# Mutations in a nanobody designed against a BrnT family toxin

Target, a BrnT family toxin: MSHLTFDWDPRKDASNRKKHDVSFNEAKTAFTDEFGRLIADPDHSTDEDRFILLGTSIHSRLLVVCHCVRDGETIRIISARKADKQERKTYEGYRYA

Starting nanobody (binder), numbered sequentially: DVQLVESGGGSVQAGGSLRLSCAASGRTSSINAMAWFRQAPGKEREFVVAIWWLYRMTSYADSVKGRFTISVDNAKDTVYLQMNSLKPEDTAVYYCAATPRLNPYSDRMDYWGLGTQVTVSS

The predicted pose of the binder on its target:
Amino acid sequence: MSHLTFDWDPRKDASNRKKHDVSFNEAKTAFTDEFGRLIADPDHSTDEDRFILLGTSIHSRLLVVCHCVRDGETIRIISARKADKQERKTYEGYRYA
Amino acid sequence: DVQLVESGGGSVQAGGSLRLSCAASGRTSSINAMAWFRQAPGKEREFVVAIWWLYRMTSYADSVKGRFTISVDNAKDTVYLQMNSLKPEDTAVYYCAATPRLNPYSDRMDYWGLGTQVTVSS
């Protein structure tokens, strides 16, 4: 079975763990959530499109995962944090709609 | 509640080309990825290619890269597989599959078609 591949800057993973208590290894597991919501992020219009995933990790935490697609085949994780109350309401609306 | 119907299979000589179609119908609004798989007699089903709509991303198995091209017509909910430079080892039943998941790390495609036969003679 072919799978999405992931990468990230190890320094950003380390700082994200310190700042948000979320590792990028956990963040990538949110991509298997069948109720996850993917949103394009136009506010970061650089030389690459960015996306926001709102999805539940294997540790049962609802995460907001900022990422982009590199070289047409790799998901690069940029940041990850726990969802806030409003984001959780949005997720629950999608899941139970 | 999602139906997938493959078409375009058939017999062709080695070096030839075929174009498969997969039409999706029903409640397709949450589908994030579609893929082609194939299964030859006596072998396990294997991945061929996937396409993710929002990412505009594709992923090909190494064995078909450069020879097969996936494309999509969002207005019709149809995915195409252009197969060029066909080899006898490409002989298989080709299945269309679809999923709401962004990364099915497992074999968890949620919807499957019935398949279309492709036969490549030497």

All structures and binding effects described here were computed, and would have to be confirmed by experiment.

## 1. D107N

Binder D107, in CDR3, packed against target M1. Replacing it with asparagine left the modelled interface about level with that of the parent sequence, the best design so far, which was retained. The pose shifted and N107 held no steady contact, suggesting that the aspartate had contributed little.

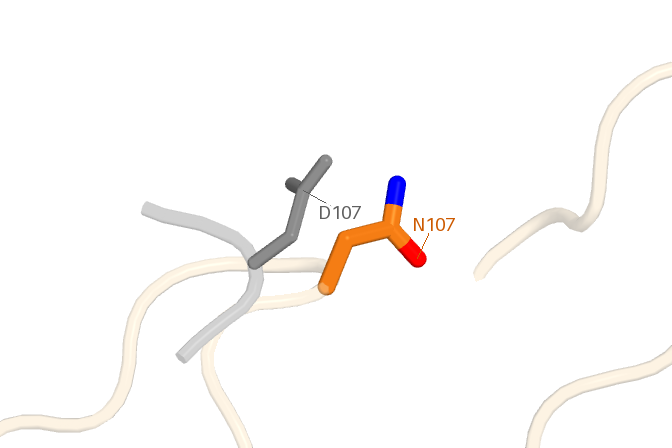
D107N with the old binder overlaid on the new pose, the old side chain gray and the new one orange; target residues, blue in other close-ups, are too distant to appear. Only one of the repeated predictions is pictured each time, with dashes for its possible hydrogen bonds; a bond that most other predictions lack is treated as absent in the text.

## 2. L102M

This mutation lengthened binder L102, a CDR3 residue resting on target L38. There was no clear predicted gain or loss, and leucine stayed. In a shifted pose, M102 reached target F31, L38 and L53. This hydrophobic patch apparently accepted either nonpolar side chain.

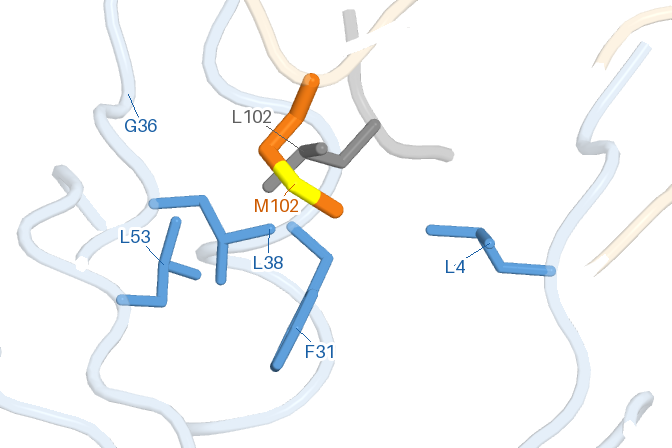
L102M near target F31, L38 and L53.

## 3. Y55F, N103F and D107S

Binder Y55, in CDR2, packed against target L38, F51, H67, V69 and I75 and hydrogen-bonded to H67. In CDR3, N103 touched target L4 and D107 touched target M1. With all three mutated, the modelled interface deteriorated, and the design was dropped. No reliable pose emerged. Removing the tyrosine hydroxyl or adding bulk at 103 may have been responsible, but the effects could not be separated.

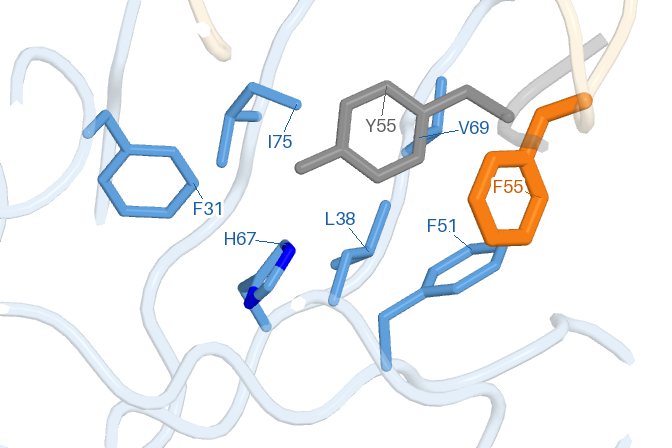
Y55F overlaid on the parent pose, with target L38, F51, H67, V69 and I75.

## 4. S30D

Binder S30, in CDR1, had no steady target contact. An aspartate there made little difference to predicted binding and was not kept. D30 formed a salt bridge with target R37, while the one between binder R101 and target E34 disappeared. The two changes may have offset each other.

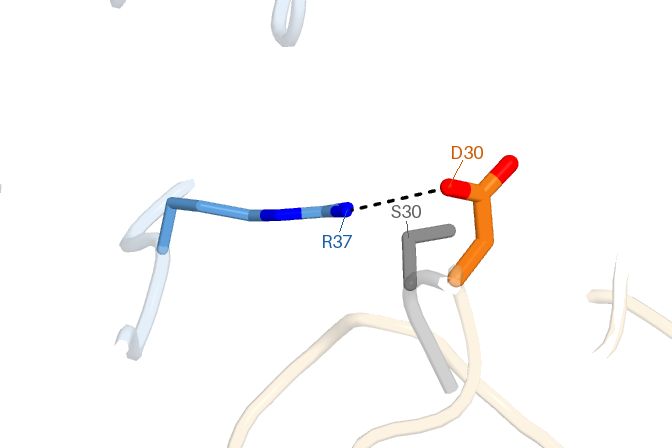
S30D beside target R37, with the old binder overlaid on the new pose.

## 5. P104V

Binder P104, in CDR3, only grazed target H3. Changing it to valine produced a predicted gain, and this design became the parent sequence.

V104 packed against H3, and their backbones formed a hydrogen bond. Binder W52 and S106 also gained contacts with H3, and binder T58 made a backbone hydrogen bond with target G72. Proline lacks a backbone NH and restricts loop shape, so its removal probably let CDR3 fit the target's N-terminal segment more closely.

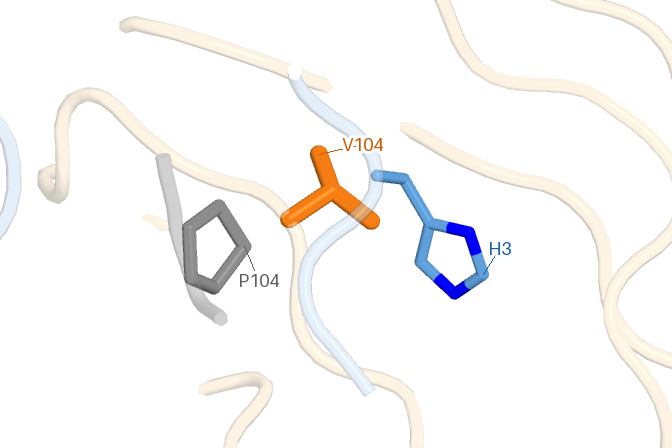
P104V beside target H3, with the old binder overlaid on the new pose.

## 6. L54P, M57P and V104P

Prolines replaced binder L54, which touched target L38; M57, which touched target V69, G72 and E73; and V104, which paired with target H3. The predicted loss was large, and the parent sequence stood. The binder could not be placed with confidence. Besides undoing the previous mutation, the design may have distorted CDR2, where both new prolines lay close to Y55.

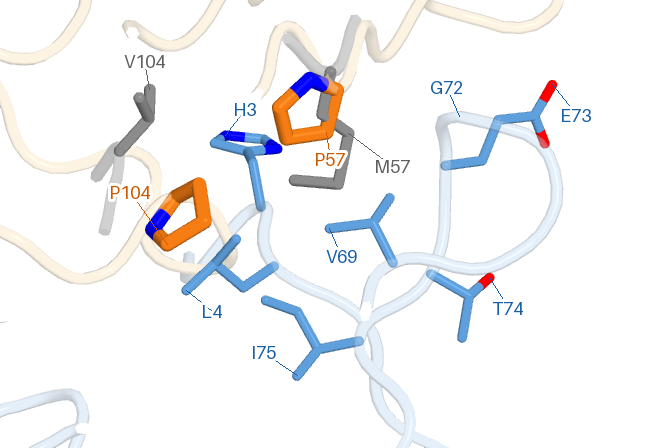
M57P and V104P overlaid on the parent pose, with target H3, L4, V69, G72 and E73.

## 7. W52V

Binder W52, in CDR2, lay against target H3 and L4. With the much smaller valine, the modelled interface fared about the same, and tryptophan was retained. V52 only brushed target L38. Binder L54 gained a contact with target I39, while binder F47, T58 and L102 lost theirs with target H3, G72 and L38, respectively. The contacts did not explain why this cost so little.

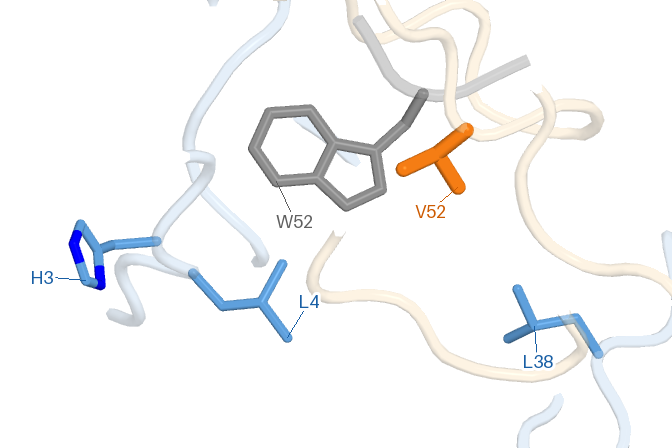
W52V with target H3, L4 and L38.

## 8. M57K, N103L and V104P

Binder M57 packed on target V69, G72 and E73. Binder N103 hydrogen-bonded to target S2 and the backbone of H3 and L4, and V104 paired with H3. Mutating them together caused the modelled interface to deteriorate sharply, so none of the changes was kept. No dependable pose was found. A charge beside V69, the missing asparagine amide and the restored proline were all plausible causes.

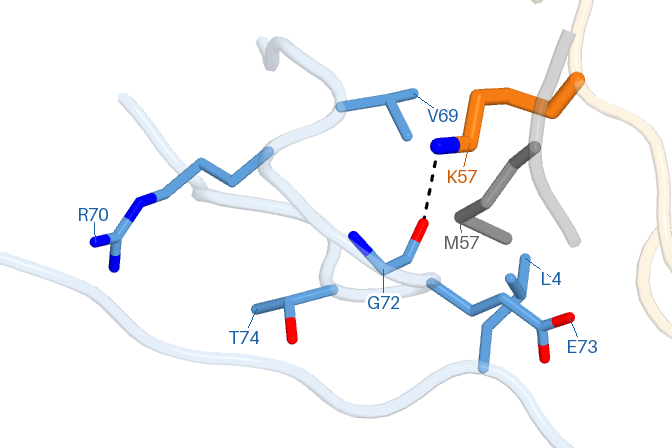
M57K with target L4, V69, G72 and E73.

## 9. L54K, R101S and D107N

Binder L54 packed against target L38, R101 formed a salt bridge with target E34, and D107 barely reached target M1. The combined mutations gave a large predicted gain, and all were carried into the new parent sequence.

K54 still packed on L38, presumably through its aliphatic stem. S101 touched E34 without a salt bridge, and N107 had no steady contact. Binder P100 now met target R37, and binder N103 packed on target T32 and hydrogen-bonded to its backbone. Binder M57 lost its contact with target V69, and T58 and V104 lost their backbone hydrogen bonds. A smaller residue at 101 may have let CDR3 settle differently, but no single mutation could be credited; D107N alone had been neutral in the starting sequence.

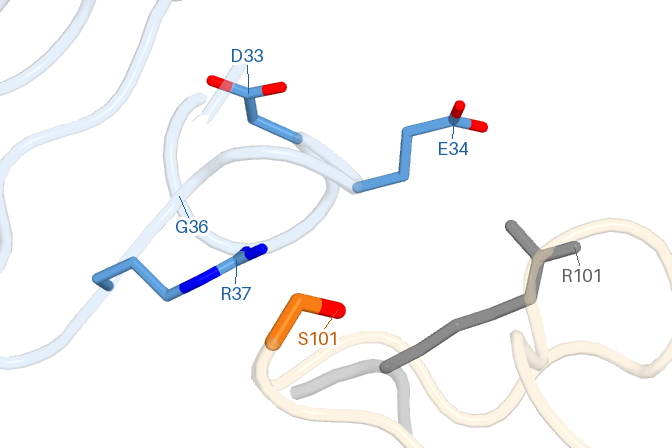
R101S with target D33, E34, G36 and R37.

## 10. M57I

Binder M57 now touched only target G72 and E73. With isoleucine in its place, the modelled interface improved, and the design became the parent sequence. I57 packed against target L4, V69, E73 and I75, and binder S59 gained packing with target H3. The compact, branched side chain probably fitted this largely hydrophobic surface better than the flexible methionine.

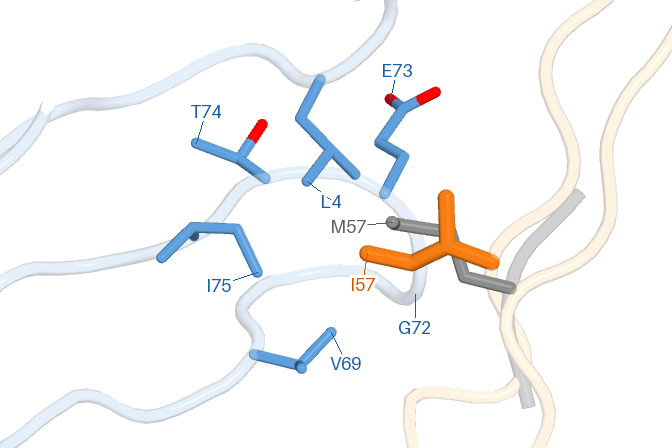
M57I with target L4, V69, G72, E73 and I75.

## 11. N103T

Binder N103 packed on target T32 and hydrogen-bonded to its backbone. Substituting threonine brought a large predicted loss, so asparagine remained. T103 still made a hydrogen bond to that backbone but packed against target E34 instead. Asparagine's reach and shape may have mattered, although this modest change in contacts did not account for the size of the loss.

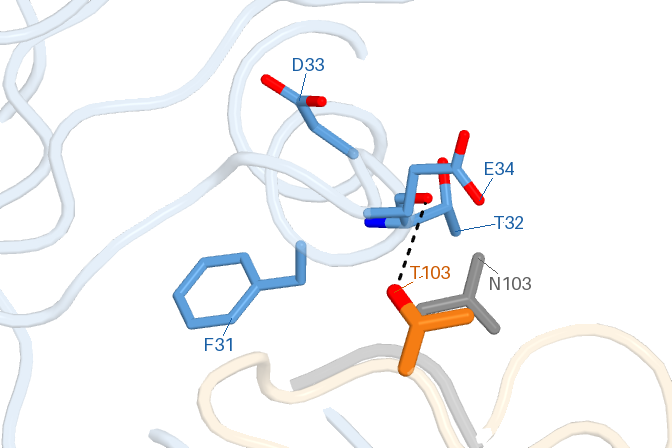
N103T with target F31, T32, D33 and E34.

## 12. I57L, S101D and R108P

Binder I57 sat against target L4, V69, E73 and I75. In CDR3, S101 and R108 both touched target E34, the arginine through a salt bridge. The modelled interface deteriorated greatly when all three were changed, and the design was set aside. It had no trustworthy pose. Adding a negative charge and removing a positive one near E34 may have caused repulsion, though the leucine or the proline's rigidity could also have contributed.

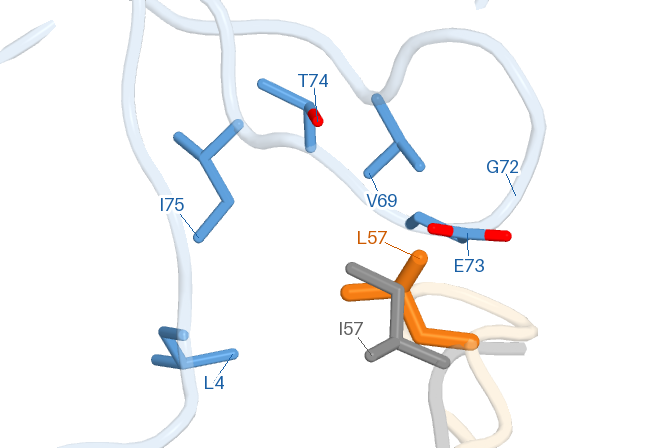
I57L with target L4, V69, E73 and I75.

## 13. S59L, P100E and S101R

Binder S59, in CDR2, packed on target H3 and hydrogen-bonded to its backbone, while P100 touched target R37 and S101 touched target E34. These mutations together led to a large predicted loss and were discarded.

L59 kept the packing but not the hydrogen bond. E100 formed a salt bridge with R37, and R101 hydrogen-bonded to the backbone of E34. However, binder F47 and W52 lost their packing with H3, as did binder N103 with target T32. The new polar contacts seemingly failed to make up for a poorer fit elsewhere.

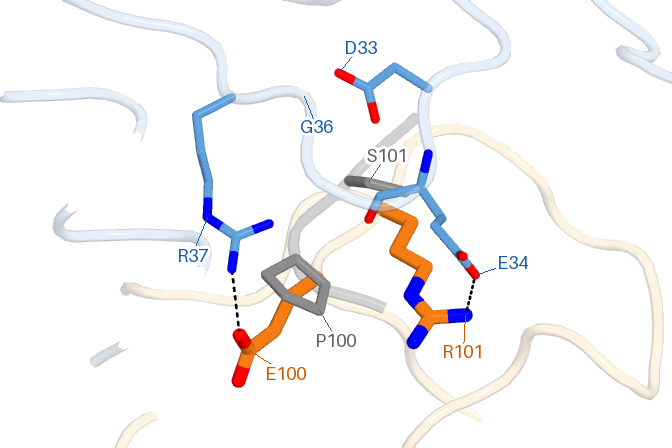
S101R and P100E with target E34, G36 and R37.

## 14. K54P, I57P and S101R

Binder K54 touched target L38, I57 covered the patch around target V69, and S101 touched target E34. Mutating the three made the modelled interface deteriorate severely, and the parent sequence was kept. The pose was unresolved. As in design 6, the paired prolines may have deformed CDR2, although they were never tested on their own.

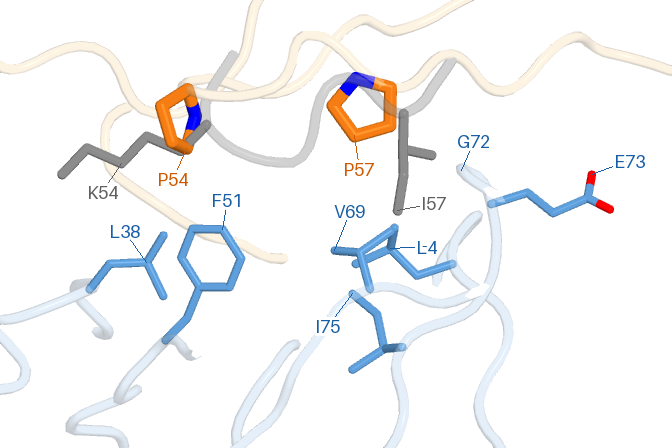
I57P and K54P overlaid on the parent pose, with target L4, L38, F51, V69 and I75.

## 15. R108N

Binder R108 packed against target E34 and formed a salt bridge with it. Asparagine left predicted binding essentially unchanged and was not adopted. N108 preserved the packing without the charge pair, and binder S59 lost its packing with target H3. The salt bridge thus appeared dispensable, perhaps because water competed for the charged groups.

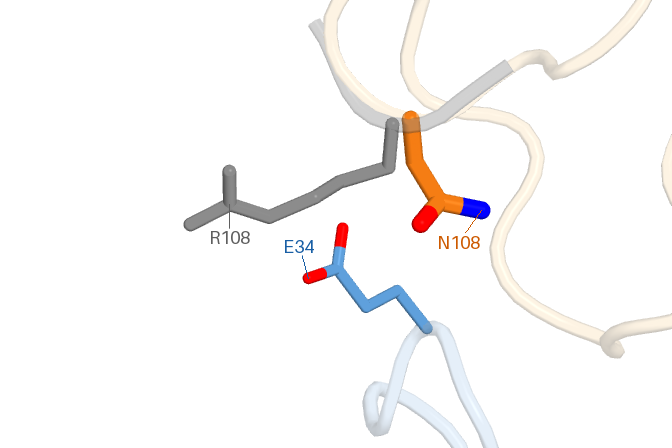
R108N beside target E34.

## 16. Y55W

Binder Y55 still packed against target L38, F51, H67, V69 and I75, with a hydrogen bond to H67. Tryptophan alone caused a large predicted loss, and tyrosine was retained. The variant had no credible pose. Its larger ring system probably fitted the site poorly and could not reproduce the bond to H67, a reading consistent with the Y55F-containing design 3.

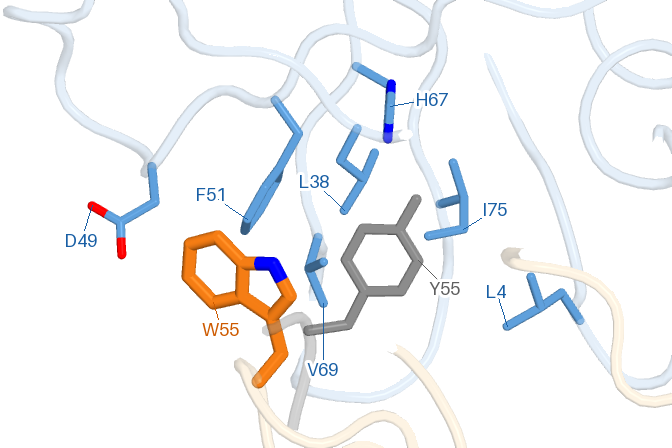
Y55W overlaid on the parent pose, with target L38, F51, H67, V69 and I75.

## Best design and predicted preferences of the target

Design 10 was the best overall, combining L54K, M57I, R101S, P104V and D107N. Its interface was confidently modelled and represented a large predicted gain over the start.

Final sequence: DVQLVESGGGSVQAGGSLRLSCAASGRTSSINAMAWFRQAPGKEREFVVAIWWKYRITSYADSVKGRFTISVDNAKDTVYLQMNSLKPEDTAVYYCAATPSLNVYSNRMDYWGLGTQVTVSS

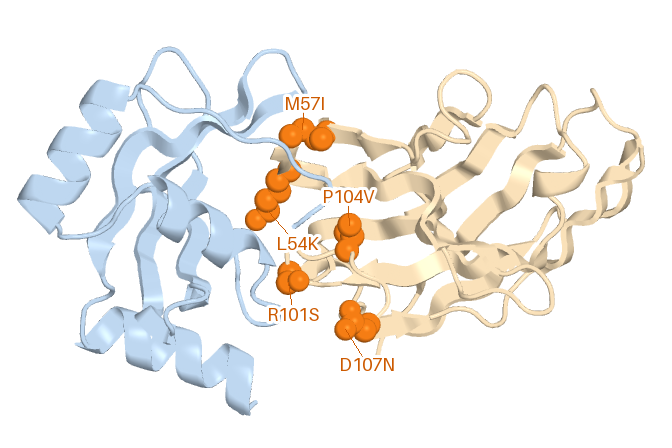
The final complex, with the target pale blue, the binder pale orange and side chains that differ from the start as orange spheres.

The predictions favored a close fit between CDR2 and the target's hydrophobic strand surface. Tyrosine at binder position 55 covered target L38, F51, V69 and I75 while bonding to H67, and isoleucine at 57 extended the packing to target L4.

In CDR3, they favored asparagine at 103 against target T32 and valine over proline at 104 beside target H3, with Y105 bonding to the backbone of target M1 and S2. Either leucine or methionine served at 102, near target F31 and L38. Lysine at 54 and serine at 101 were supported only as part of a combination. Binder positions 30, 52, 107 and 108 tolerated the substitutions tried, and salt bridges to target E34 or R37 offered no clear predicted advantage.

The clearest changes to avoid were tryptophan at 55 and threonine at 103. With less certainty, because other mutations accompanied them, the predictions also disfavored prolines at 54 and 57 and added negative charge near target E34.